# Antibody Fv mutations against a Cellulomonas response regulator transcription factor

The target is a response regulator transcription factor from Cellulomonas, and the binder is an antibody Fv with a heavy chain (HC) and a light chain (LC), each numbered sequentially along the sequence shown.

Target: MRAGEQVLDPKVTGVVVSQWRAWAAGRSTPEPSGGGGLALAVASLTQREREVLIAVARGGSNPDVADQLGVGEATVKAHVHALLRKLGCTTRTQLVVAAYESGLITVGH

Starting design: VH: EVQLQESGPGLVQPSQSLSITCTVSGFSLTSNRVHWVRQSPGKGLEWLGVIYPIGVSDYNAAFISRLSISKDNSKSQVFFKMNSLQTNDTAIYFCVRAKLGTNAFDYWGQGTLVTVSA VL: DVLMTQTPLSLPVSLGDQASISCRSSQTLLDDFGDNYLEWYLQKPGQSPKLLIYKASNRASGVPDRFSGSGSGTDFTLKISRVEAADLGVYYCFQNFYTPLTFGGGTKLEIK

Computed backbone of the complex, before any changes:
Amino acid sequence: MRAGEQVLDPKVTGVVVSQWRAWAAGRSTPEPSGGGGLALAVASLTQREREVLIAVARGGSNPDVADQLGVGEATVKAHVHALLRKLGCTTRTQLVVAAYESGLITVGH
Amino acid sequence: EVQLQESGPGLVQPSQSLSITCTVSGFSLTSNRVHWVRQSPGKGLEWLGVIYPIGVSDYNAAFISRLSISKDNSKSQVFFKMNSLQTNDTAIYFCVRAKLGTNAFDYWGQGTLVTVSA
Amino acid sequence: DVLMTQTPLSLPVSLGDQASISCRSSQTLLDDFGDNYLEWYLQKPGQSPKLLIYKASNRASGVPDRFSGSGSGTDFTLKISRVEAADLGVYYCFQNFYTPLTFGGGTKLEIK
Repeated sequence: MRAGEQVLDPKVTGVVVSQWRAWAAGRSTPEPSGGGGLALAVASLTQREREVLIAVARGGSNPDVADQLGVGEATVKAHVHALLRKLGCTTRTQLVVAAYESGLITVGH
Repeated sequence: EVQLQESGPGLVQPSQSLSITCTVSGFSLTSNRVHWVRQSPGKGLEWLGVIYPIGVSDYNAAFISRLSISKDNSKSQVFFKMNSLQTNDTAIYFCVRAKLGTNAFDYWGQGTLVTVSA
Repeated sequence: DVLMTQTPLSLPVSLGDQASISCRSSQTLLDDFGDNYLEWYLQKPGQSPKLLIYKASNRASGVPDRFSGSGSGTDFTLKISRVEAADLGVYYCFQNFYTPLTFGGGTKLEIK
């Protein structure tokens, strides 16, 4: 296993993407900016929150993200919590999907 | 000793693309981010974007449709490419290191003047 | 975008005077940890900007203690207790909190 890389398992990625689409579909019915509003929600994040989201989406654990950003793990945990709240996510895996679906990161390049 | 140095074309015609190379020394692009900032008489200092150690870039939304930032870690080079230049893109372009942890812009290149003229 | 408003635009001084420069942001720069993501830069003629203050009040390495930054949230101040010739130039505030990162318009510190 390569250090610092938490590769998205194809089996887990498929399930996560399906759950994300179902969640986004449910959010779009009352014009809540759900799936369509994800790009706006990501645009409203602080620079630090965007940095954390990018690092998490590339498979970084909290210690990896803390090391990459030069901050403490407690700070990373707080940013992950803020990301969950601001993006309407309940799991770290949903944050990964949000990063790719928002266009902040593109798959495969 | 930390250094950044921009190398660009000087003169560009309208509608053409701008390419600038930032060569860095005294720090590694695998653990440090590099920002791009320009300075013009009309708009002062403007932040354009950043490339993170993991190779992902983030952009000022005003430029995202025509700006690409990439790098080569082994050559210690960051690449700035902006398409569809117009005369109001005339500016001094800087590459800048953000200090790990604080994200403060602690080292700036000397800048390269880019003039967009017909 | 976070608007950064500096006052004054020009600040004529005599050497040895105190100088005070104000910066206001259209949104709070205070994070949940009590840090203000506000920086001050000095740009001398023909040079790149140089970092003076980060996180509103911390002097960068090598910056004399006659420079001090203060403020929180949306209102920030840079003070120079005794202006020297080396302090002349354009001062910029900068917010490093929300993308796009944004600079103030500058304050030119110049001799009366």

Every structure and every outcome below is a model's prediction; nothing here has been tested at the bench.

## CDR-H2 and the tip of CDR-L3

The first candidate carried HC I54T/LC F97M. Bottom line on HC I54T/LC F97M: predicted poorer binding. HC I54, in CDR-H2, had packed on the target's I54 and R58. The threonine kept R58 but lost the target's I54, while neighboring HC V56 picked up the target's I105. LC M97, in CDR-L3, kept everything F97 had: packing on the target's T46 and a backbone-to-backbone H-bond with its Q47. Threonine's smaller, more polar side chain probably gives up hydrophobic contact, but the two mutations weren't separated. The starting design remained the best design so far.

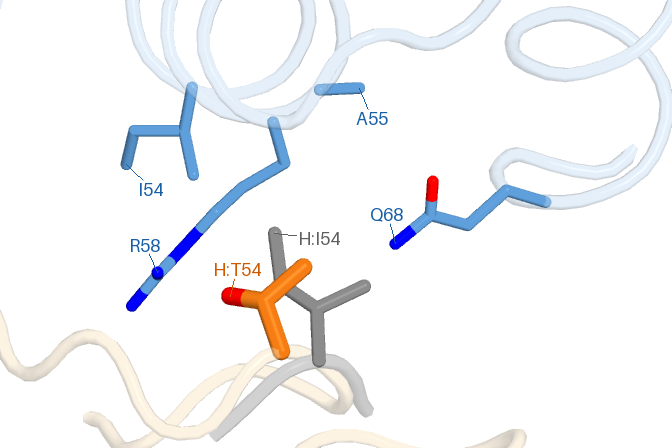
Close-up of HC I54T, with the old side chain in gray, the new one in orange and the target's I54, A55, R58 and Q68 in blue. Here and below, any dashes link polar atoms that lie close in one sampled model; a bond that most other predictions lack is treated as absent in the text.

## CDR-H1, CDR-H2 and the light-chain loops

Next came HC R33Y/HC Y52F/LC L101F. Computed for HC R33Y/HC Y52F/LC L101F: much weaker binding to the target. In the best design so far, HC R33 (CDR-H1) formed a salt bridge with the target's E51, though it also sat near the like-charged R48. HC Y52 (CDR-H2) made an H-bond to the target's Q47 and packed on E51 and I54, and LC L101 (CDR-L3) packed on Q47. The model couldn't place the triple mutant reliably, so there are no new contacts to compare. Tyrosine can't replace arginine's positive charge opposite E51, which may have contributed, but the three changes can't be told apart. None was kept.

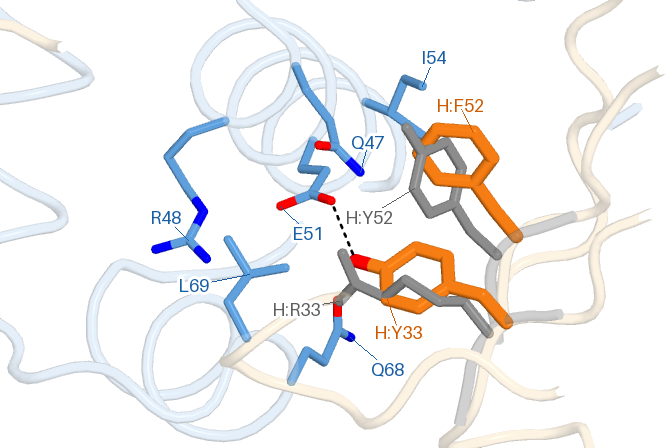
Close-up of HC Y52F and HC R33Y, with the target's Q47, R48, E51, I54, Q68 and L69.

LC F33Y was a single mutation in CDR-L1. Flag on LC F33Y: possible affinity loss, by prediction. LC F33 had packed on the target's T75 and A78; the tyrosine made only slight contact with A78 and H79. The two side chains differ by one hydroxyl, so the added polarity probably suits this largely apolar contact poorly. F33 stayed.

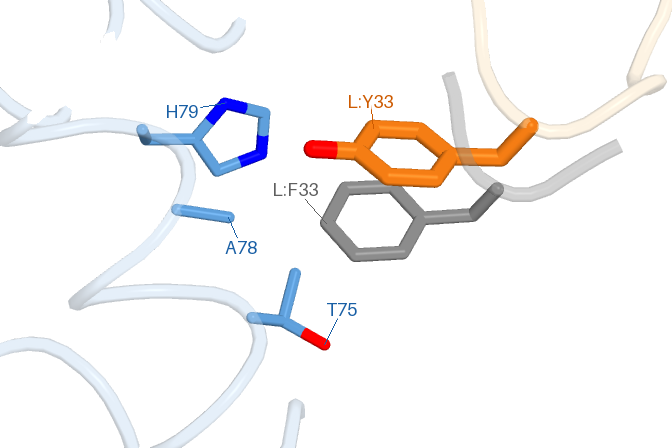
Close-up of LC F33Y, with the target's T75, A78 and H79.

## CDR-H2 and CDR-H3 together

The next candidate paired HC I54Q with HC L100R. Introduced into this binder, HC I54Q/HC L100R was a predicted improvement for binding. HC Q54 still packed on the target's R58 but gave up its I54. In CDR-H3, HC L100 had packed on the target's L69 and G70; the arginine's side chain instead made H-bonds to the backbone of D67 and Q68. HC V56 gained contact with I105, and HC R33 no longer sat close to R48. A likely reason is that arginine can H-bond to exposed backbone and leucine's side chain can't, though the pair was never split. Both mutations were carried forward.

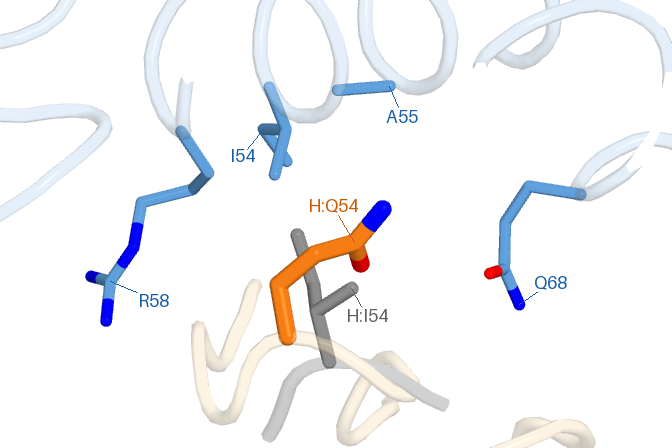
Close-up of HC I54Q, with the target's I54, A55, R58 and Q68.

LC F97L went back to the CDR-L3 tip, alone this time. In the LC F97L variant, predicted recognition of the target was about equal to that of the best design so far. Leucine kept the packing on the target's T46 and the backbone pairing with Q47. Elsewhere, HC Y52 lost its H-bond to Q47, LC T99 began packing on Q47, and LC D32 came near the like-charged E49. Leucine is also hydrophobic, which probably explains why so little changed. F97 was retained.

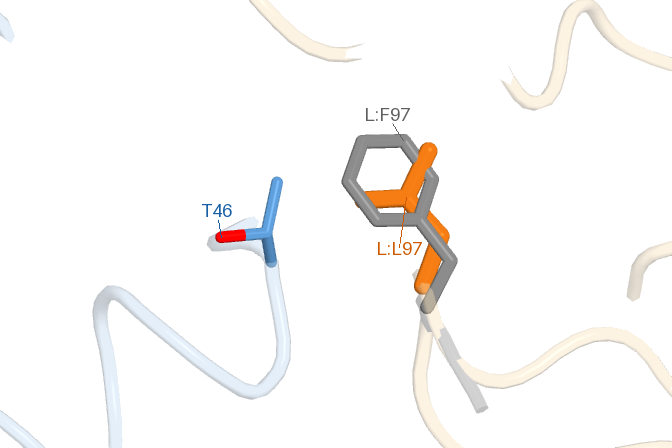
Close-up of LC F97L, with the target's T46.

Then came HC V56L/HC R100N/HC N103D. Bottom line on HC V56L/HC R100N/HC N103D: predicted binding was far poorer. HC L56 kept V56's contacts with the target's I54 and I105 and added R58. The HC N100 side chain still H-bonded to target backbone, now at Q68 and G70, and packed on L69. In CDR-H3, HC N103 had made an H-bond to the target's E51; the aspartate formed a salt bridge with R48 but sat close to E51. That repulsion between like charges may be part of the cost, but the contact list as a whole doesn't account for so large a drop. All three were dropped.

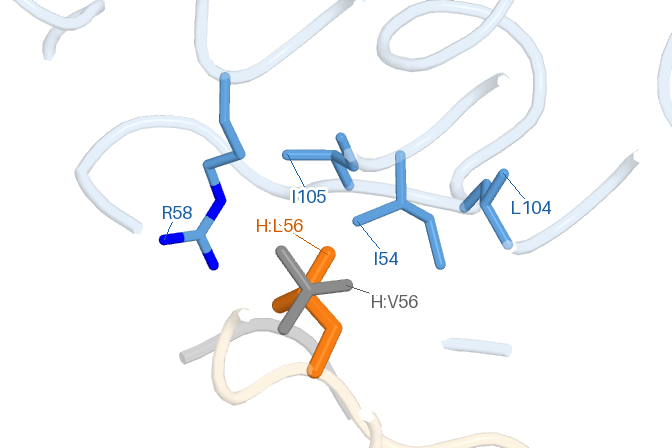
Close-up of HC V56L, with the target's I54, R58, L104 and I105.

## CDR-L3, position 99

LC T99E changed one CDR-L3 residue. Computed for LC T99E: much weaker binding to the target. In the best design so far, LC T99 made an H-bond to the target's Q47. A glutamate might look attractive with the target's R50 nearby, but the model found no dependable placement for this variant, so the contacts can't explain the loss. T99 stayed for now.

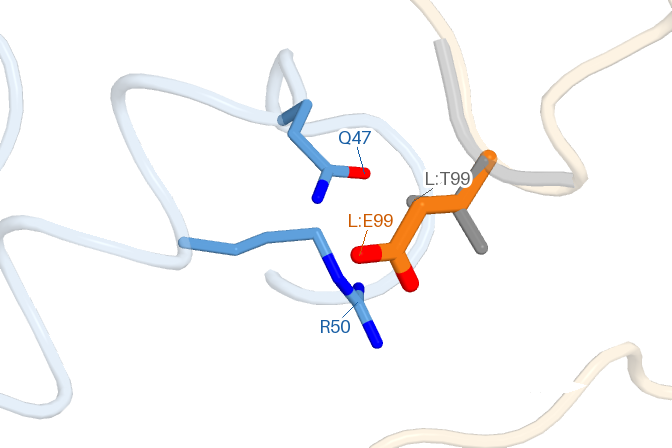
Close-up of LC T99E, laid onto the earlier design's pose, with the target's Q47 and R50.

LC T99Y tried an aromatic at the same spot. Flag on LC T99Y: possible affinity gain, by prediction. The threonine's H-bond to Q47 was replaced by packing on both Q47 and R50. Around it, HC R33 gained an H-bond to Q47 and packed on it, the backbone of LC N96 H-bonded to Q47, and HC Y52 lost its own H-bond there. Tyrosine's larger surface probably covers these two long side chains better than threonine could. Y99 became part of the best design so far.

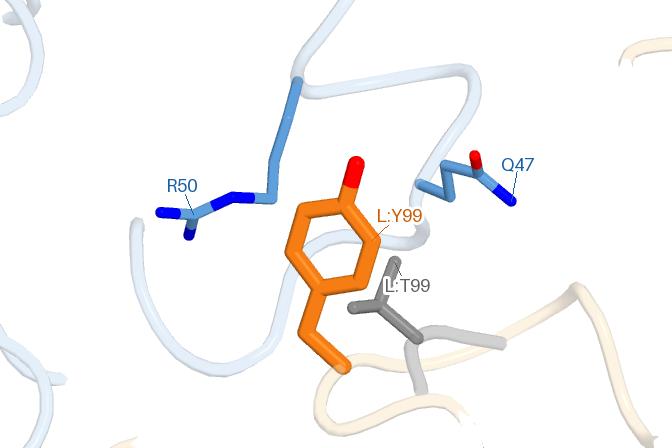
Close-up of LC T99Y, with the target's Q47 and R50.

## The CDR-H3 loop

HC N103R was another single mutation. Introduced into this binder, HC N103R was a large predicted setback for binding. HC N103's H-bond to the target's E51 disappeared. The arginine packed on Q47 and R48, which put two positive charges close together, and that repulsion is the likeliest reason. N103 was kept.

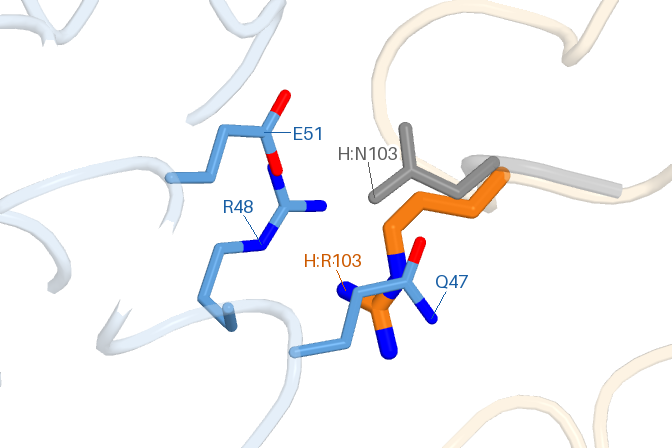
Close-up of HC N103R, with the target's Q47, R48 and E51.

The next candidate combined HC G101F with LC F97H. In the HC G101F/LC F97H variant, predicted recognition of the target was poorer than in the best design so far. HC G101 had used its backbone twice: an H-bond to the target's R48 and a backbone-to-backbone one with L69. The phenylalanine kept the first, lost the second and packed on G70. LC H97 held on to F97's contacts. A bulky side chain where glycine has none may disturb the backbone pairing, though the histidine could also have contributed. Neither was kept.

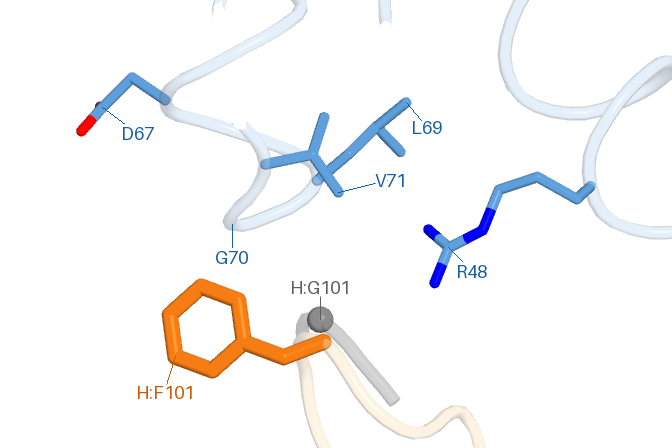
Close-up of HC G101F, with the target's R48, D67, L69, G70 and V71.

HC Y52T/HC G101T/LC Y37E followed. Bottom line on HC Y52T/HC G101T/LC Y37E: predicted poorer binding. HC T101 kept the backbone H-bond to R48, lost the pairing with L69 and packed on G70. HC T52 made only slight contact with the target's I54, where the tyrosine had packed. LC Y37 (CDR-L1) had grazed R48, and the glutamate made no lasting contact. HC R100 gained packing on Q68 and L69, but HC R33 lost its contacts with Q47. Threonine is smaller than tyrosine, so lost contact at HC 52 is one plausible factor among three. The best design so far was unchanged.

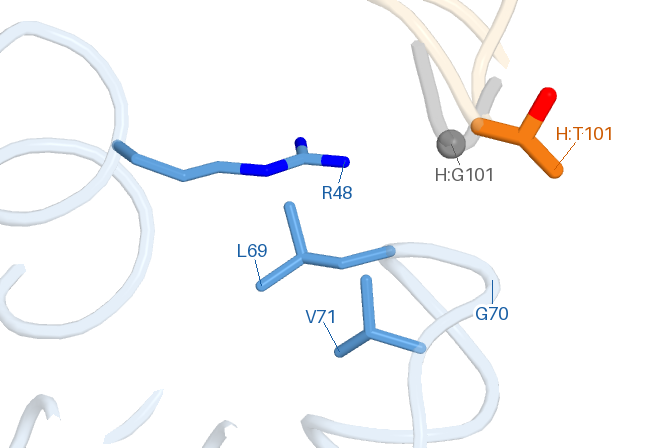
Close-up of HC G101T, with the target's R48, L69, G70 and V71.

## The outer edge of CDR-H2, with CDR-H1 and CDR-L1

This candidate joined HC D58W and LC F33L. Computed for HC D58W/LC F33L: essentially unaltered binding to the target. HC D58 gave up its salt bridge with the target's R50, and the tryptophan packed on A43, R50 and L104 instead. LC L33 still packed on T75 and A78 but lost H79. The tryptophan's broad contact may have offset the missing salt bridge, though only the pair was tested. D58 and F33 both stayed.

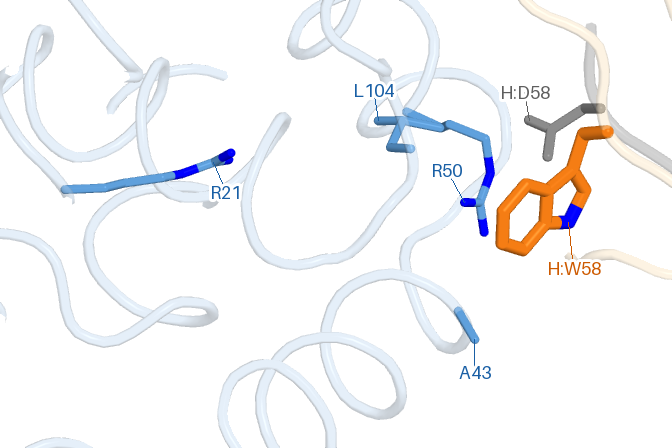
Close-up of HC D58W, with the target's R21, A43, R50 and L104.

HC R33K/HC V56I/HC S57G came next. Flag on HC R33K/HC V56I/HC S57G: possible affinity gain, by prediction. HC K33 kept the salt bridge with the target's E51 and the H-bond to Q47, and now packed on E51 rather than Q47. HC I56 held the target's I54 and I105 and added R58. HC S57 had no steady contact, while the glycine lightly touched L104. LC Y99 also gained an H-bond to Q47. Isoleucine's slightly larger hydrophobic side chain may have helped, but the three mutations weren't separated. All were carried forward.

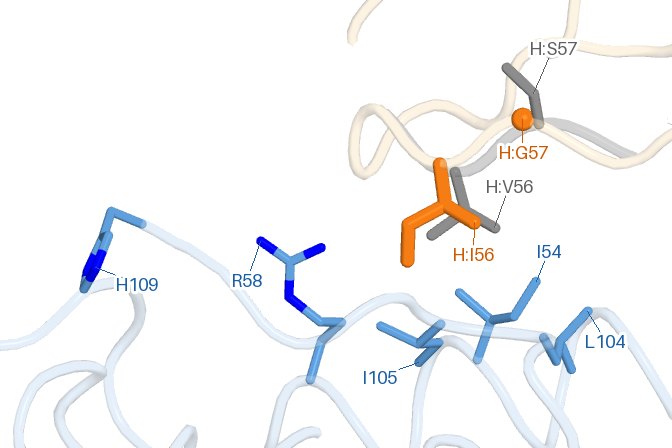
Close-up of HC V56I and HC S57G, with the target's I54, R58, L104, I105 and H109.

HC Y52R tested that CDR-H2 position by itself. Introduced into this binder, HC Y52R was a predicted setback for binding. The arginine still packed on the target's I54 but lost E51 and sat close to the like-charged R50. HC Q54 gained an H-bond to Q68, while HC T30's backbone H-bond to Q68 and HC R100's packing on G70 were lost. Charge repulsion with R50 is the simplest explanation. Y52 stayed.

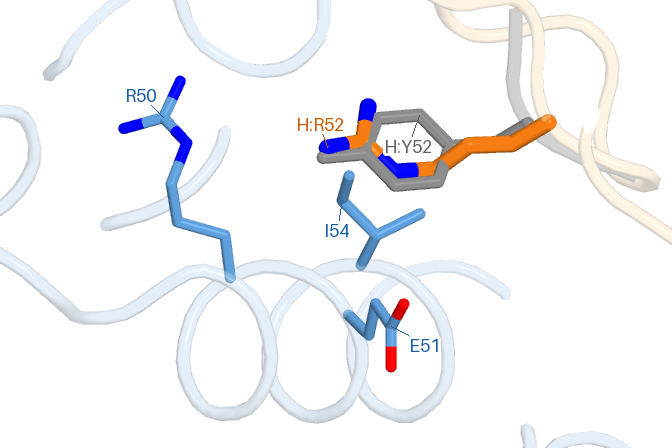
Close-up of HC Y52R, with the target's R50, E51 and I54.

HC Q54F/HC I56L/HC R100L was a more hydrophobic set. In the HC Q54F/HC I56L/HC R100L variant, predicted recognition of the target was far poorer than in the best design so far. HC F54 packed on A55, R58 and Q68, but lost the target's I54 and the backbone H-bond to R58. HC L56 kept only I54. HC L100 packed on L69 and G70 without the arginine's side-chain H-bond to the backbone of D67. HC T30's backbone H-bond to Q68 and HC Y52's packing on E51 went too. Trading polar contacts for greasy ones probably didn't pay here, but no single mutation can be blamed. None was kept.

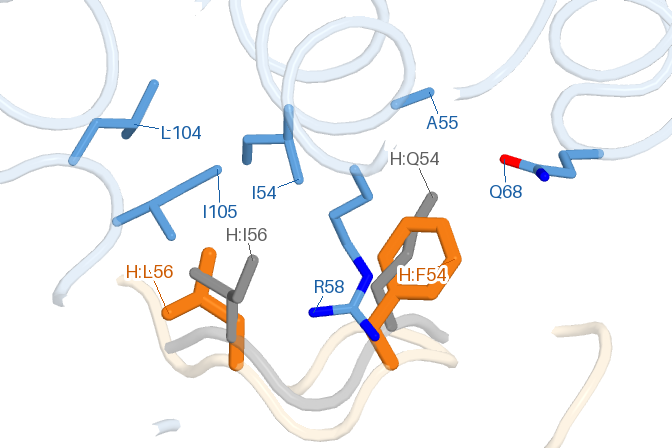
Close-up of HC Q54F and HC I56L, with the target's I54, A55, R58, Q68, L104 and I105.

The overall best is therefore the design with HC R33K/I54Q/V56I/S57G/L100R and LC T99Y, predicted to bind far better than the start.

Final design: VH: EVQLQESGPGLVQPSQSLSITCTVSGFSLTSNKVHWVRQSPGKGLEWLGVIYPQGIGDYNAAFISRLSISKDNSKSQVFFKMNSLQTNDTAIYFCVRAKRGTNAFDYWGQGTLVTVSA VL: DVLMTQTPLSLPVSLGDQASISCRSSQTLLDDFGDNYLEWYLQKPGQSPKLLIYKASNRASGVPDRFSGSGSGTDFTLKISRVEAADLGVYYCFQNFYYPLTFGGGTKLEIK

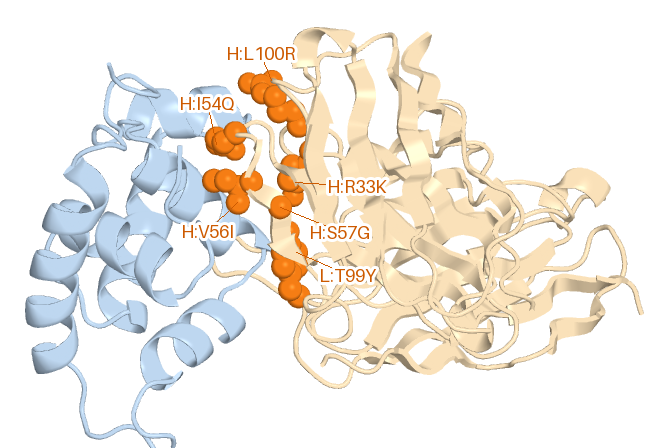
The whole final complex, with the target in pale blue, the binder in pale orange and the side chains that differ from the start as orange spheres.

## What this target wants from a binder

The predictions favor a positive side chain at HC 33, facing the target's E51; both arginine and lysine made that salt bridge. At HC 103 they favor a neutral asparagine: arginine alone was far worse, and aspartate appeared only in a losing trio.

HC 52 is best left as tyrosine. Arginine alone was worse, and phenylalanine and threonine lost only in combinations. At HC 101, keep glycine: both replacements lost the backbone pairing with the target's L69, although each came with other changes. HC Q54 and HC R100 improved the design as a pair, so their separate value is unknown. Isoleucine at HC 56 also arrived in a winning group, while leucine there was only seen in losing ones. HC 58 looks more tolerant, since tryptophan came out about even alongside a second mutation.

On the light chain, the predictions favor an aromatic tyrosine at LC 99 and disfavor glutamate, each tested alone. LC 33 wants a hydrophobic side chain without tyrosine's hydroxyl. LC 97 accepts leucine in place of phenylalanine; methionine and histidine were seen only in losing pairs. Above all, avoid placing a positive charge beside the target's R48 or R50 without a partner to balance it.